# Editing a minibinder against a citrus phosphotransfer protein

The target was a histidine-containing phosphotransfer protein from Citrus.

Target sequence: MVGTSLQQELNNFVRSLREQGILDHNFDTLSRIQNDQSPLFVTEVINLFTRDAENAITQARDSLQEPSVDYDKLIAAVHQLRGASSSIGGCRVALACRELRSAIDDKDKERCNEILQRIVEEYQTLHVNLAHILNLGRQILALQRGQHQA

Starting binder: SEEERRERRRELIETFYRILKFLIYLEDEVEDEDDDDDDGDDVRERLHAMLEEAIEIFRELAREMDEEERSQ

Backbone model:
Amino acid sequence: MVGTSLQQELNNFVRSLREQGILDHNFDTLSRIQNDQSPLFVTEVINLFTRDAENAITQARDSLQEPSVDYDKLIAAVHQLRGASSSIGGCRVALACRELRSAIDDKDKERCNEILQRIVEEYQTLHVNLAHILNLGRQILALQRGQHQA
Amino acid sequence: SEEERRERRRELIETFYRILKFLIYLEDEVEDEDDDDDDGDDVRERLHAMLEEAIEIFRELAREMDEEERSQ
């Protein structure tokens, strides 16, 4: 069936992201939760993650741009971003959050800015790949609806 | 209404997402603190069991919503 081919393409793409280390096993947990009663579960969680991650990144930037860095606010942003990233399987972003926390503990503003820039880059990579997952999911759903045209 | 049903399911999913974030965060914190500690392994197993229980509760709630919608 054509829907089986698209589902295999999605599975292969996710496997590739797992092999590249862009996603970890926590993403597989999300796929396992989705079922016929909650067919948009993964889509909704990805959207919630994107909202949370972009809010956290904005807060982190704002904290570092203050004349006197607000490290407590920065810690809160890093905790939020690490939690959100881990829940979606975004292990590269989560790892960079751990590194940023170390720079925060040292109060090394220059290193904090460097690591935050890397976090933004890793987030952008993750975001593009999650968007492709959502696009394949939409195609699968549309095909299932088309199969009822007879 | 169909809009109300979609909103209820979205709220259920968002609530469950918050629970997932919290449990996964705790698992990561336990692993970071002590890689070889047997006490850490026990806490991690309990957290994993809580995650699996939360997944089962989510599925049950989603199923109950579907049954309620069909009986209307």
């Amino acid at each position: 069936m054509v829907g089986t081919s698209l589902q295999q393409e999605l599975n292969n793409f996710v496997r590739s992201l797992r092999e590249q280390g862009i996603l970890d096993h926590n993403f597989d947990t999300l796929s396992r939760i989705q079922n016929d009663q909650s067919p948009l579960f993964v889509t909704e969680v990805i959207n919630l993650f994107t909202r949370d991650a972009e809010n956290a990144i904005t807060q982190a930037r704002d904290s570092l741009q203050e004349p006197s860095v607000d490290y407590d606010k920065l810690i809160a942003a890093v905790h939020q971003l690490r939690g959100a990233s881990s829940s979606i399987g975004g292990c590269r972003v989560a790892l960079a959050c751990r590194e940023l926390r170390s720079a925060i503990d040292d109060k090394d503003k220059e290193r904090c800015n460097e690591i935050l820039q890397r976090i933004v880059e890793e987030y952008q990579t993750l975001h593009v790949n999650l968007a492709h997952i959502l696009n394949l999911g939409r195609q699968i759903l549309a095909l299932q609806r088309g199969q009822h045209q007879a | 209404s169909e809009e109300e049903r979609r909103e209820r399911r979205r709220e259920l999913i968002e609530t469950f997402y918050r629970i997932l974030k919290f449990l996964i965060y705790l698992e990561d914190e336990v692993e970071d603190e002590d890689d070889d500690d047997d006490d850490g392994d026990d806490v991690r197993e309990r957290l994993h069991a809580m995650l699996e229980e939360a997944i089962e509760i989510f599925r049950e709630l989603a199923r109950e919503m579907d049954e309620e919608e069909r009986s209307q």

Every structure and outcome here came from a computer prediction, and none was measured at the bench.

## Round 1

With I13A and R63K, the binder was expected to be weaker than its parent, the best design so far. Alanine still met the target's F41 and E44, but probably filled that space less well, while lysine grazed target Q37 as arginine had. The binder also lost R9's hydrogen bond to the Q37 backbone and E14's salt bridge to target R51.

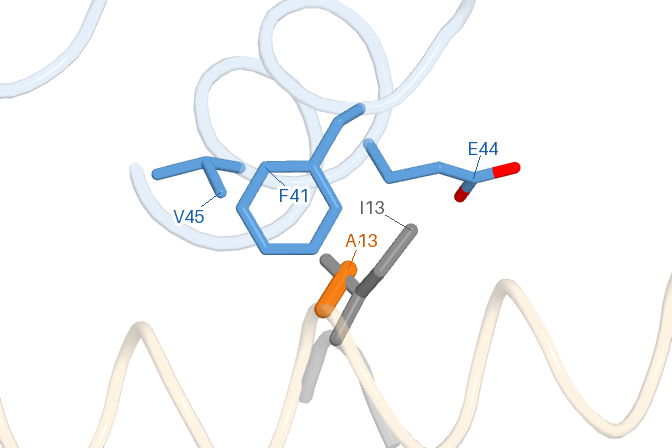
I13A beside target F41, E44 and V45, with the old side chain gray, the new one orange and target residues blue. Throughout, dashed lines are the polar contacts of just the one model drawn; the text counts only contacts that most of the models share.

## Round 2

I24N and H48Q left the predicted chance of binding about the same, so the parent stayed. I24 had rested against the target's N26, S86 and S87, and asparagine kept only S86. A new salt bridge from binder D28 to target R82 may have compensated. Binder position 48 had no lasting contact either way.

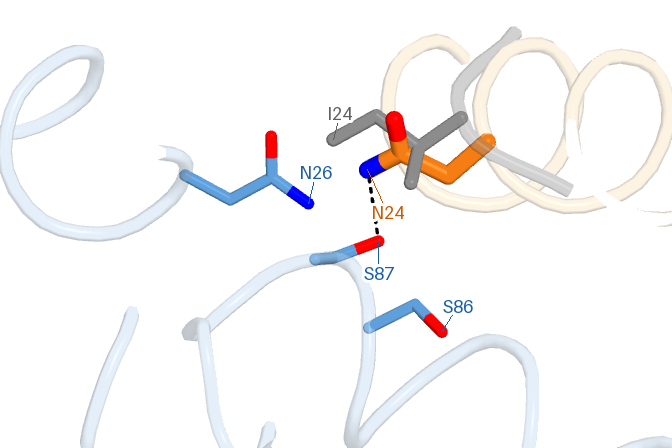
I24N with target N26, S86 and S87.

## Round 3

D28L, I55L and R59G made binding far less likely, by the model. The parent's D28 had hydrogen-bonded to target S86, I55 had leaned on target I33, and R59 had bonded to the backbone of target R32. The variant could not be placed reliably, leaving no way to apportion blame.

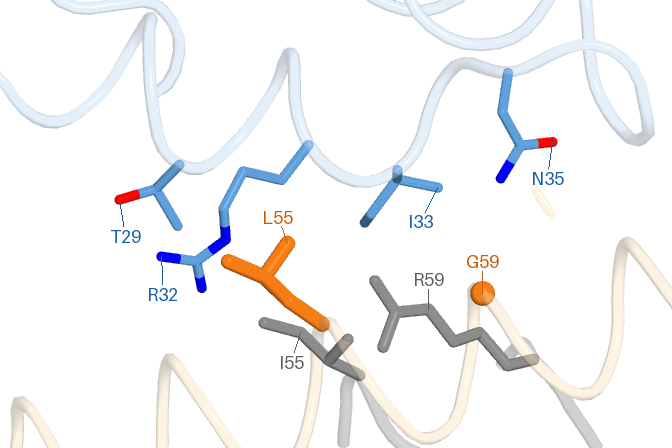
I55L and R59G near target T29, R32, I33 and N35.

## Round 4

The pair R63E and E64R gave a weaker predicted binder. Glutamate gave up R63's light touch on target Q37, and binder R9 lost its bond to that residue's backbone. Position 64 stayed out of contact. Moving the charges may have unsettled the binder beside this target loop.

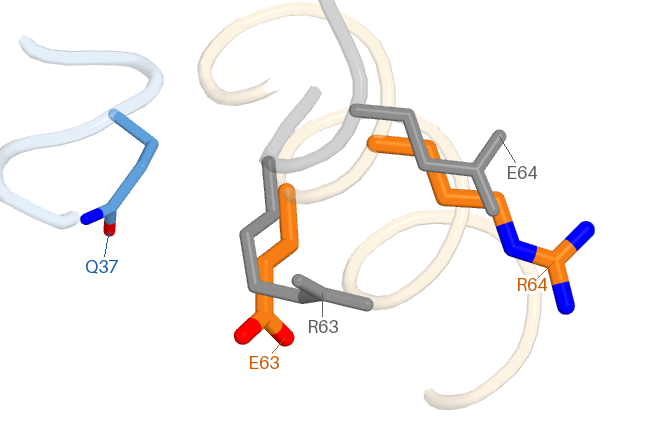
R63E and E64R near target Q37.

## Round 5

After E29Q, I55V and R59L, a much weaker binder was expected. Neutral glutamine could not keep E29's salt bridge to target R82. Valine still reached target I33, and leucine settled against I33 and Q37, but its side chain could not replace R59's hydrogen bond. The new packing seemed a poor trade for those polar links.

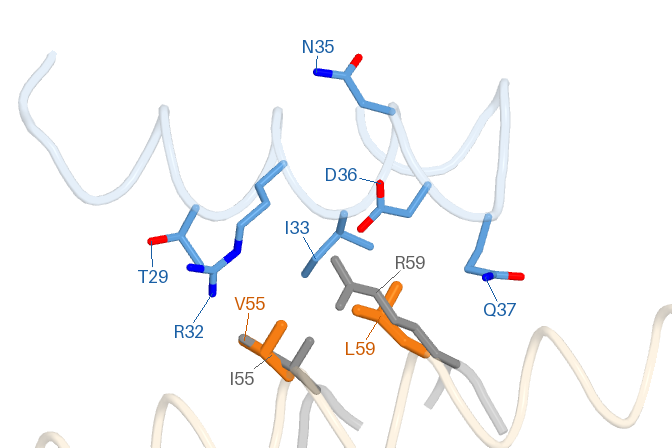
R59L and I55V near target R32, I33 and Q37.

## Round 6

Combining L20V with R63K sharply lowered the modelled likelihood of binding. L20 had only brushed the target's hydrophobic L30, I33 and F41, and R63 had skimmed Q37. Shorter valine might have left a gap, but no dependable pose emerged, and such light contacts did not explain so large a drop.

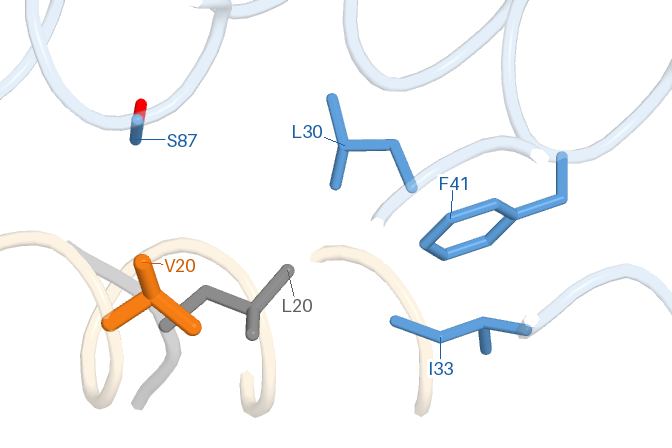
L20V among target L30, I33, F41 and S87.

## Round 7

The variant carrying I13L and D32A was far less likely to bind, by the model, which found no convincing placement. Alanine removed the charge that binder D32 had paired with the target's R82 and R98. Leucine also changed the shape presented to target F41 and E44, so either swap could have mattered.

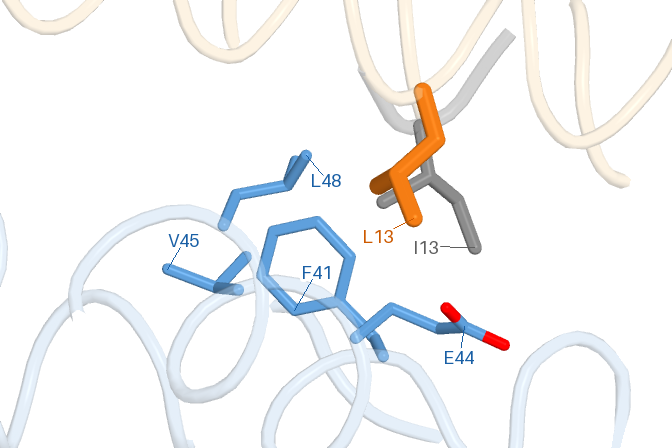
I13L beside target F41, E44, V45 and L48.

## Round 8

D32Y and F58L were expected to weaken the binder greatly. Tyrosine had no charge to offer the target's R82 and R98, and leucine replaced a ring that had lain against target I33, S38 and F41. With the pose uncertain, both were plausible causes.

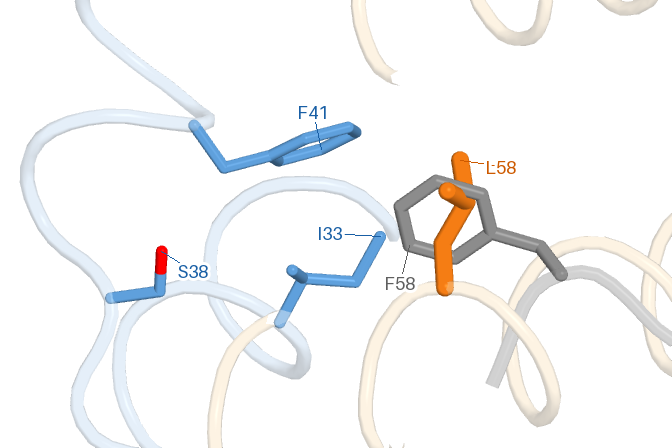
F58L beside target I33, S38 and F41.

## Round 9

Binding became much less likely in the model with Y17D and R59V. Binder Y17 had covered the target's V45 and L48 and hydrogen-bonded to its D52. Short, negative aspartate would suit neither the greasy patch nor the acid beside it, and valine removed arginine's hydrogen-bonding group. No trustworthy pose was available to check this.

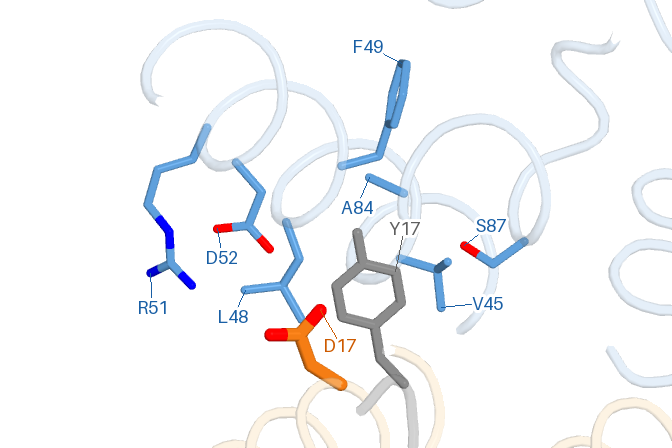
Y17D near target V45, L48, F49 and D52.

## Round 10

Y17Q together with L20F produced a far weaker predicted binder, with an unresolved pose. Glutamine could still form hydrogen bonds but lacked tyrosine's broad face for target V45 and L48. Phenylalanine may also have crowded the space by target L30.

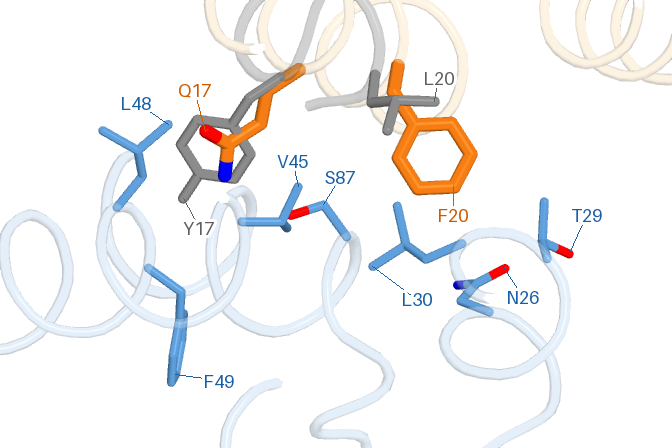
Y17Q and L20F near target L30, V45, L48 and F49.

## Round 11

With F22E and I24N, the design was expected to be a stronger binder, and it became the parent. Glutamate lightly touched target H79, where phenylalanine had made no lasting contact. Asparagine hydrogen-bonded to target S87, and the backbone at binder L20 and K21 bonded to that serine too.

These gains apparently outweighed losing the links from binder D28 and E29 to target S86 and R82. Since I24N had brought no gain alongside H48Q, the benefit may have depended on F22E.

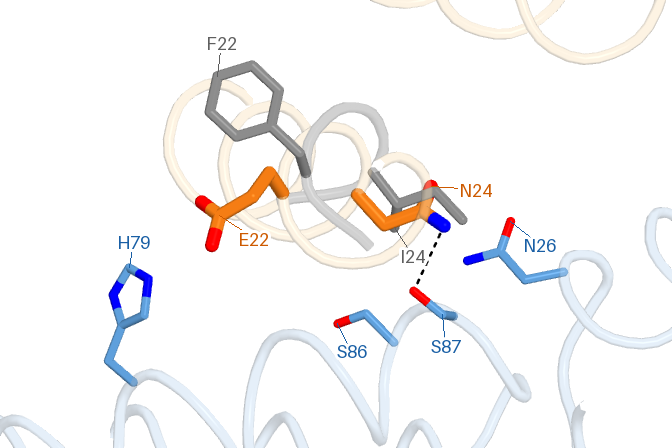
I24N and F22E with target N26, H79, S86 and S87.

## Round 12

N24S and R63Q left the design less likely to bind than the new parent, by the model. Serine kept contact with target S86 but lost S87, and the neighboring backbone bonds to S87 vanished too. It was perhaps too short to support that network. Glutamine still grazed target Q37.

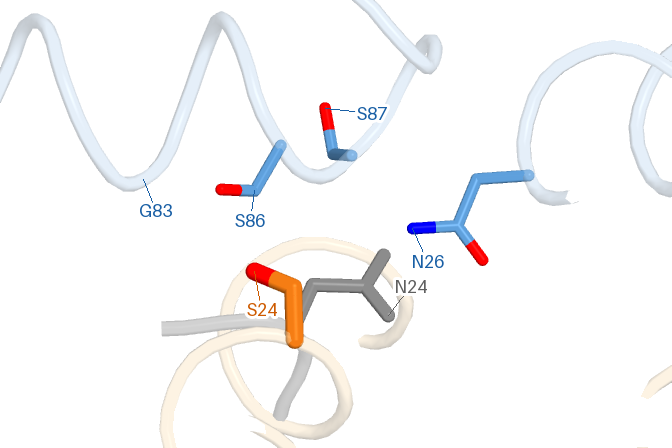
N24S with target N26, G83, S86 and S87.

## Round 13

The swaps E27R, D28L and E56I yielded a stronger predicted binder and were all carried forward. Leucine traded D28's salt bridges with target R82 and R98 for packing against R82 and S86, while binder D32 picked up a bridge to R82. Arginine's long stem can accommodate a hydrophobic neighbor, so this arrangement may have served both its stem and its charged tip.

Binder R27 brushed target N26, E22 gained a hydrogen bond to target H79, and I56 made no steady contact. No swap could be credited alone, though D28L was evidently tolerable in different company from round 3.

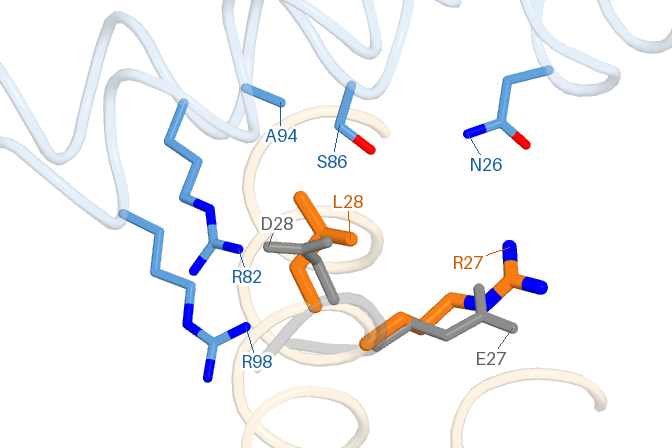
D28L and E27R near target N26, R82, S86 and R98.

## Round 14

L51M, I55L and M65L made for a much weaker binder in the prediction. Leucine lost I55's hold on target I33, suggesting that branching mattered as well as size. Binder positions 51 and 65 remained off the interface, but R10's salt bridge to target E44 and L28's contact with target S86 disappeared.

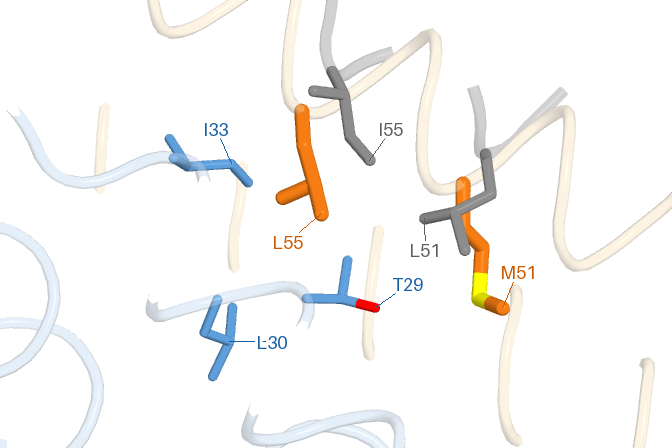
I55L and L51M near target T29, L30 and I33.

## Round 15

By the model, R18E, H48Q and R59G cut the chance of binding steeply. Glutamate put a negative charge near target D52, probably causing repulsion, and glycine lost R59's bond to the target's R32 backbone. Binder position 48 again had no steady partner.

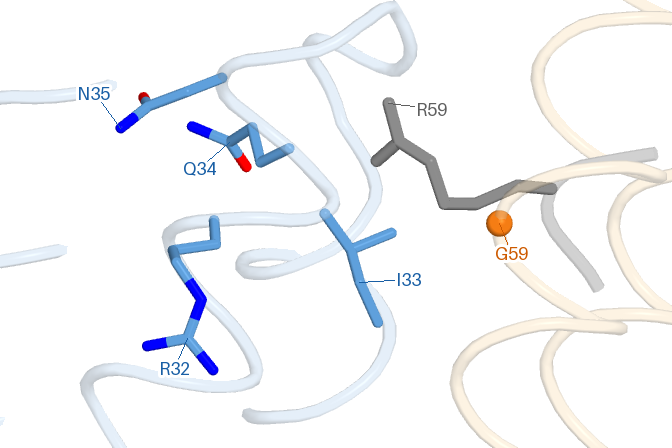
R59G near target R32, I33, Q34 and N35.

## Round 16

A far weaker binder was expected from E7A, I55L and R63E. Binder position 7 stayed clear of the target, but L55 lost target I33 and E63 lost target Q37. Binder F58 and R59 also let go of target S38 and R32, suggesting that the second helix had loosened its grip.

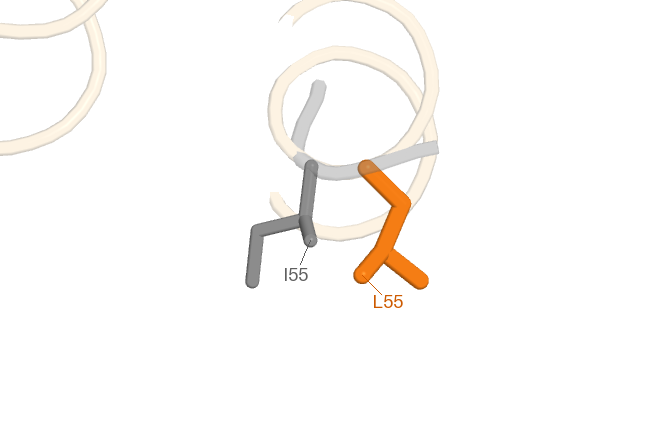
I55L, with the old binder laid onto the new pose and no target residue close enough to draw.

## What this target wants

The best design came from round 13 and carried F22E, I24N, E27R, D28L and E56I. It had a confidently modelled interface and was expected to be a much stronger binder than the start.

Final binder: SEEERRERRRELIETFYRILKELNYLRLEVEDEDDDDDDGDDVRERLHAMLEEAIIIFRELAREMDEEERSQ

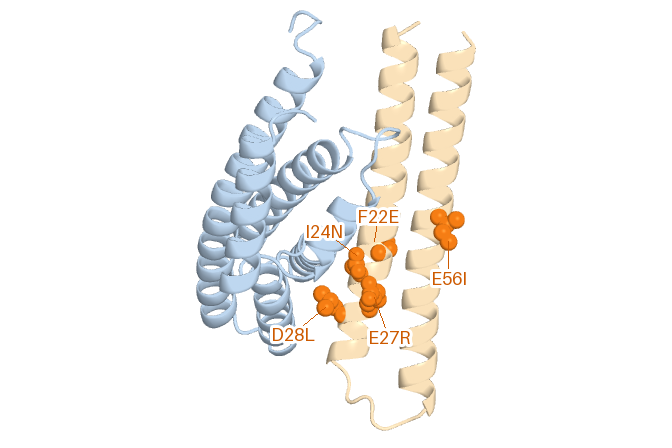
The final complex, with the target pale blue, the binder pale orange and the changed side chains as orange spheres.

The predictions favored hydrophobic bulk over the target's I33, F41, V45 and L48, supplied by binder I13, F16, Y17, I55 and F58. Around that core, they favored complementary charges: binder R10 with target E44, E14 with R51, K21 with D52, and E29 and D32 with the R82/R98 patch.

Further along the first helix, the preferred design placed hydrogen-bonding side chains at binder positions 22 and 24, facing target H79 and S87, and leucine at 28 against target R82 and S86. On the second helix, R59 supplied a bond to the target's backbone.

The predictions argued against putting acids near target D52, removing binder Y17's ring or D32's charge, and replacing binder I13, L20, I55, R59 or R63. Because every round combined swaps, these preferences rest on patterns across variants rather than on isolated tests.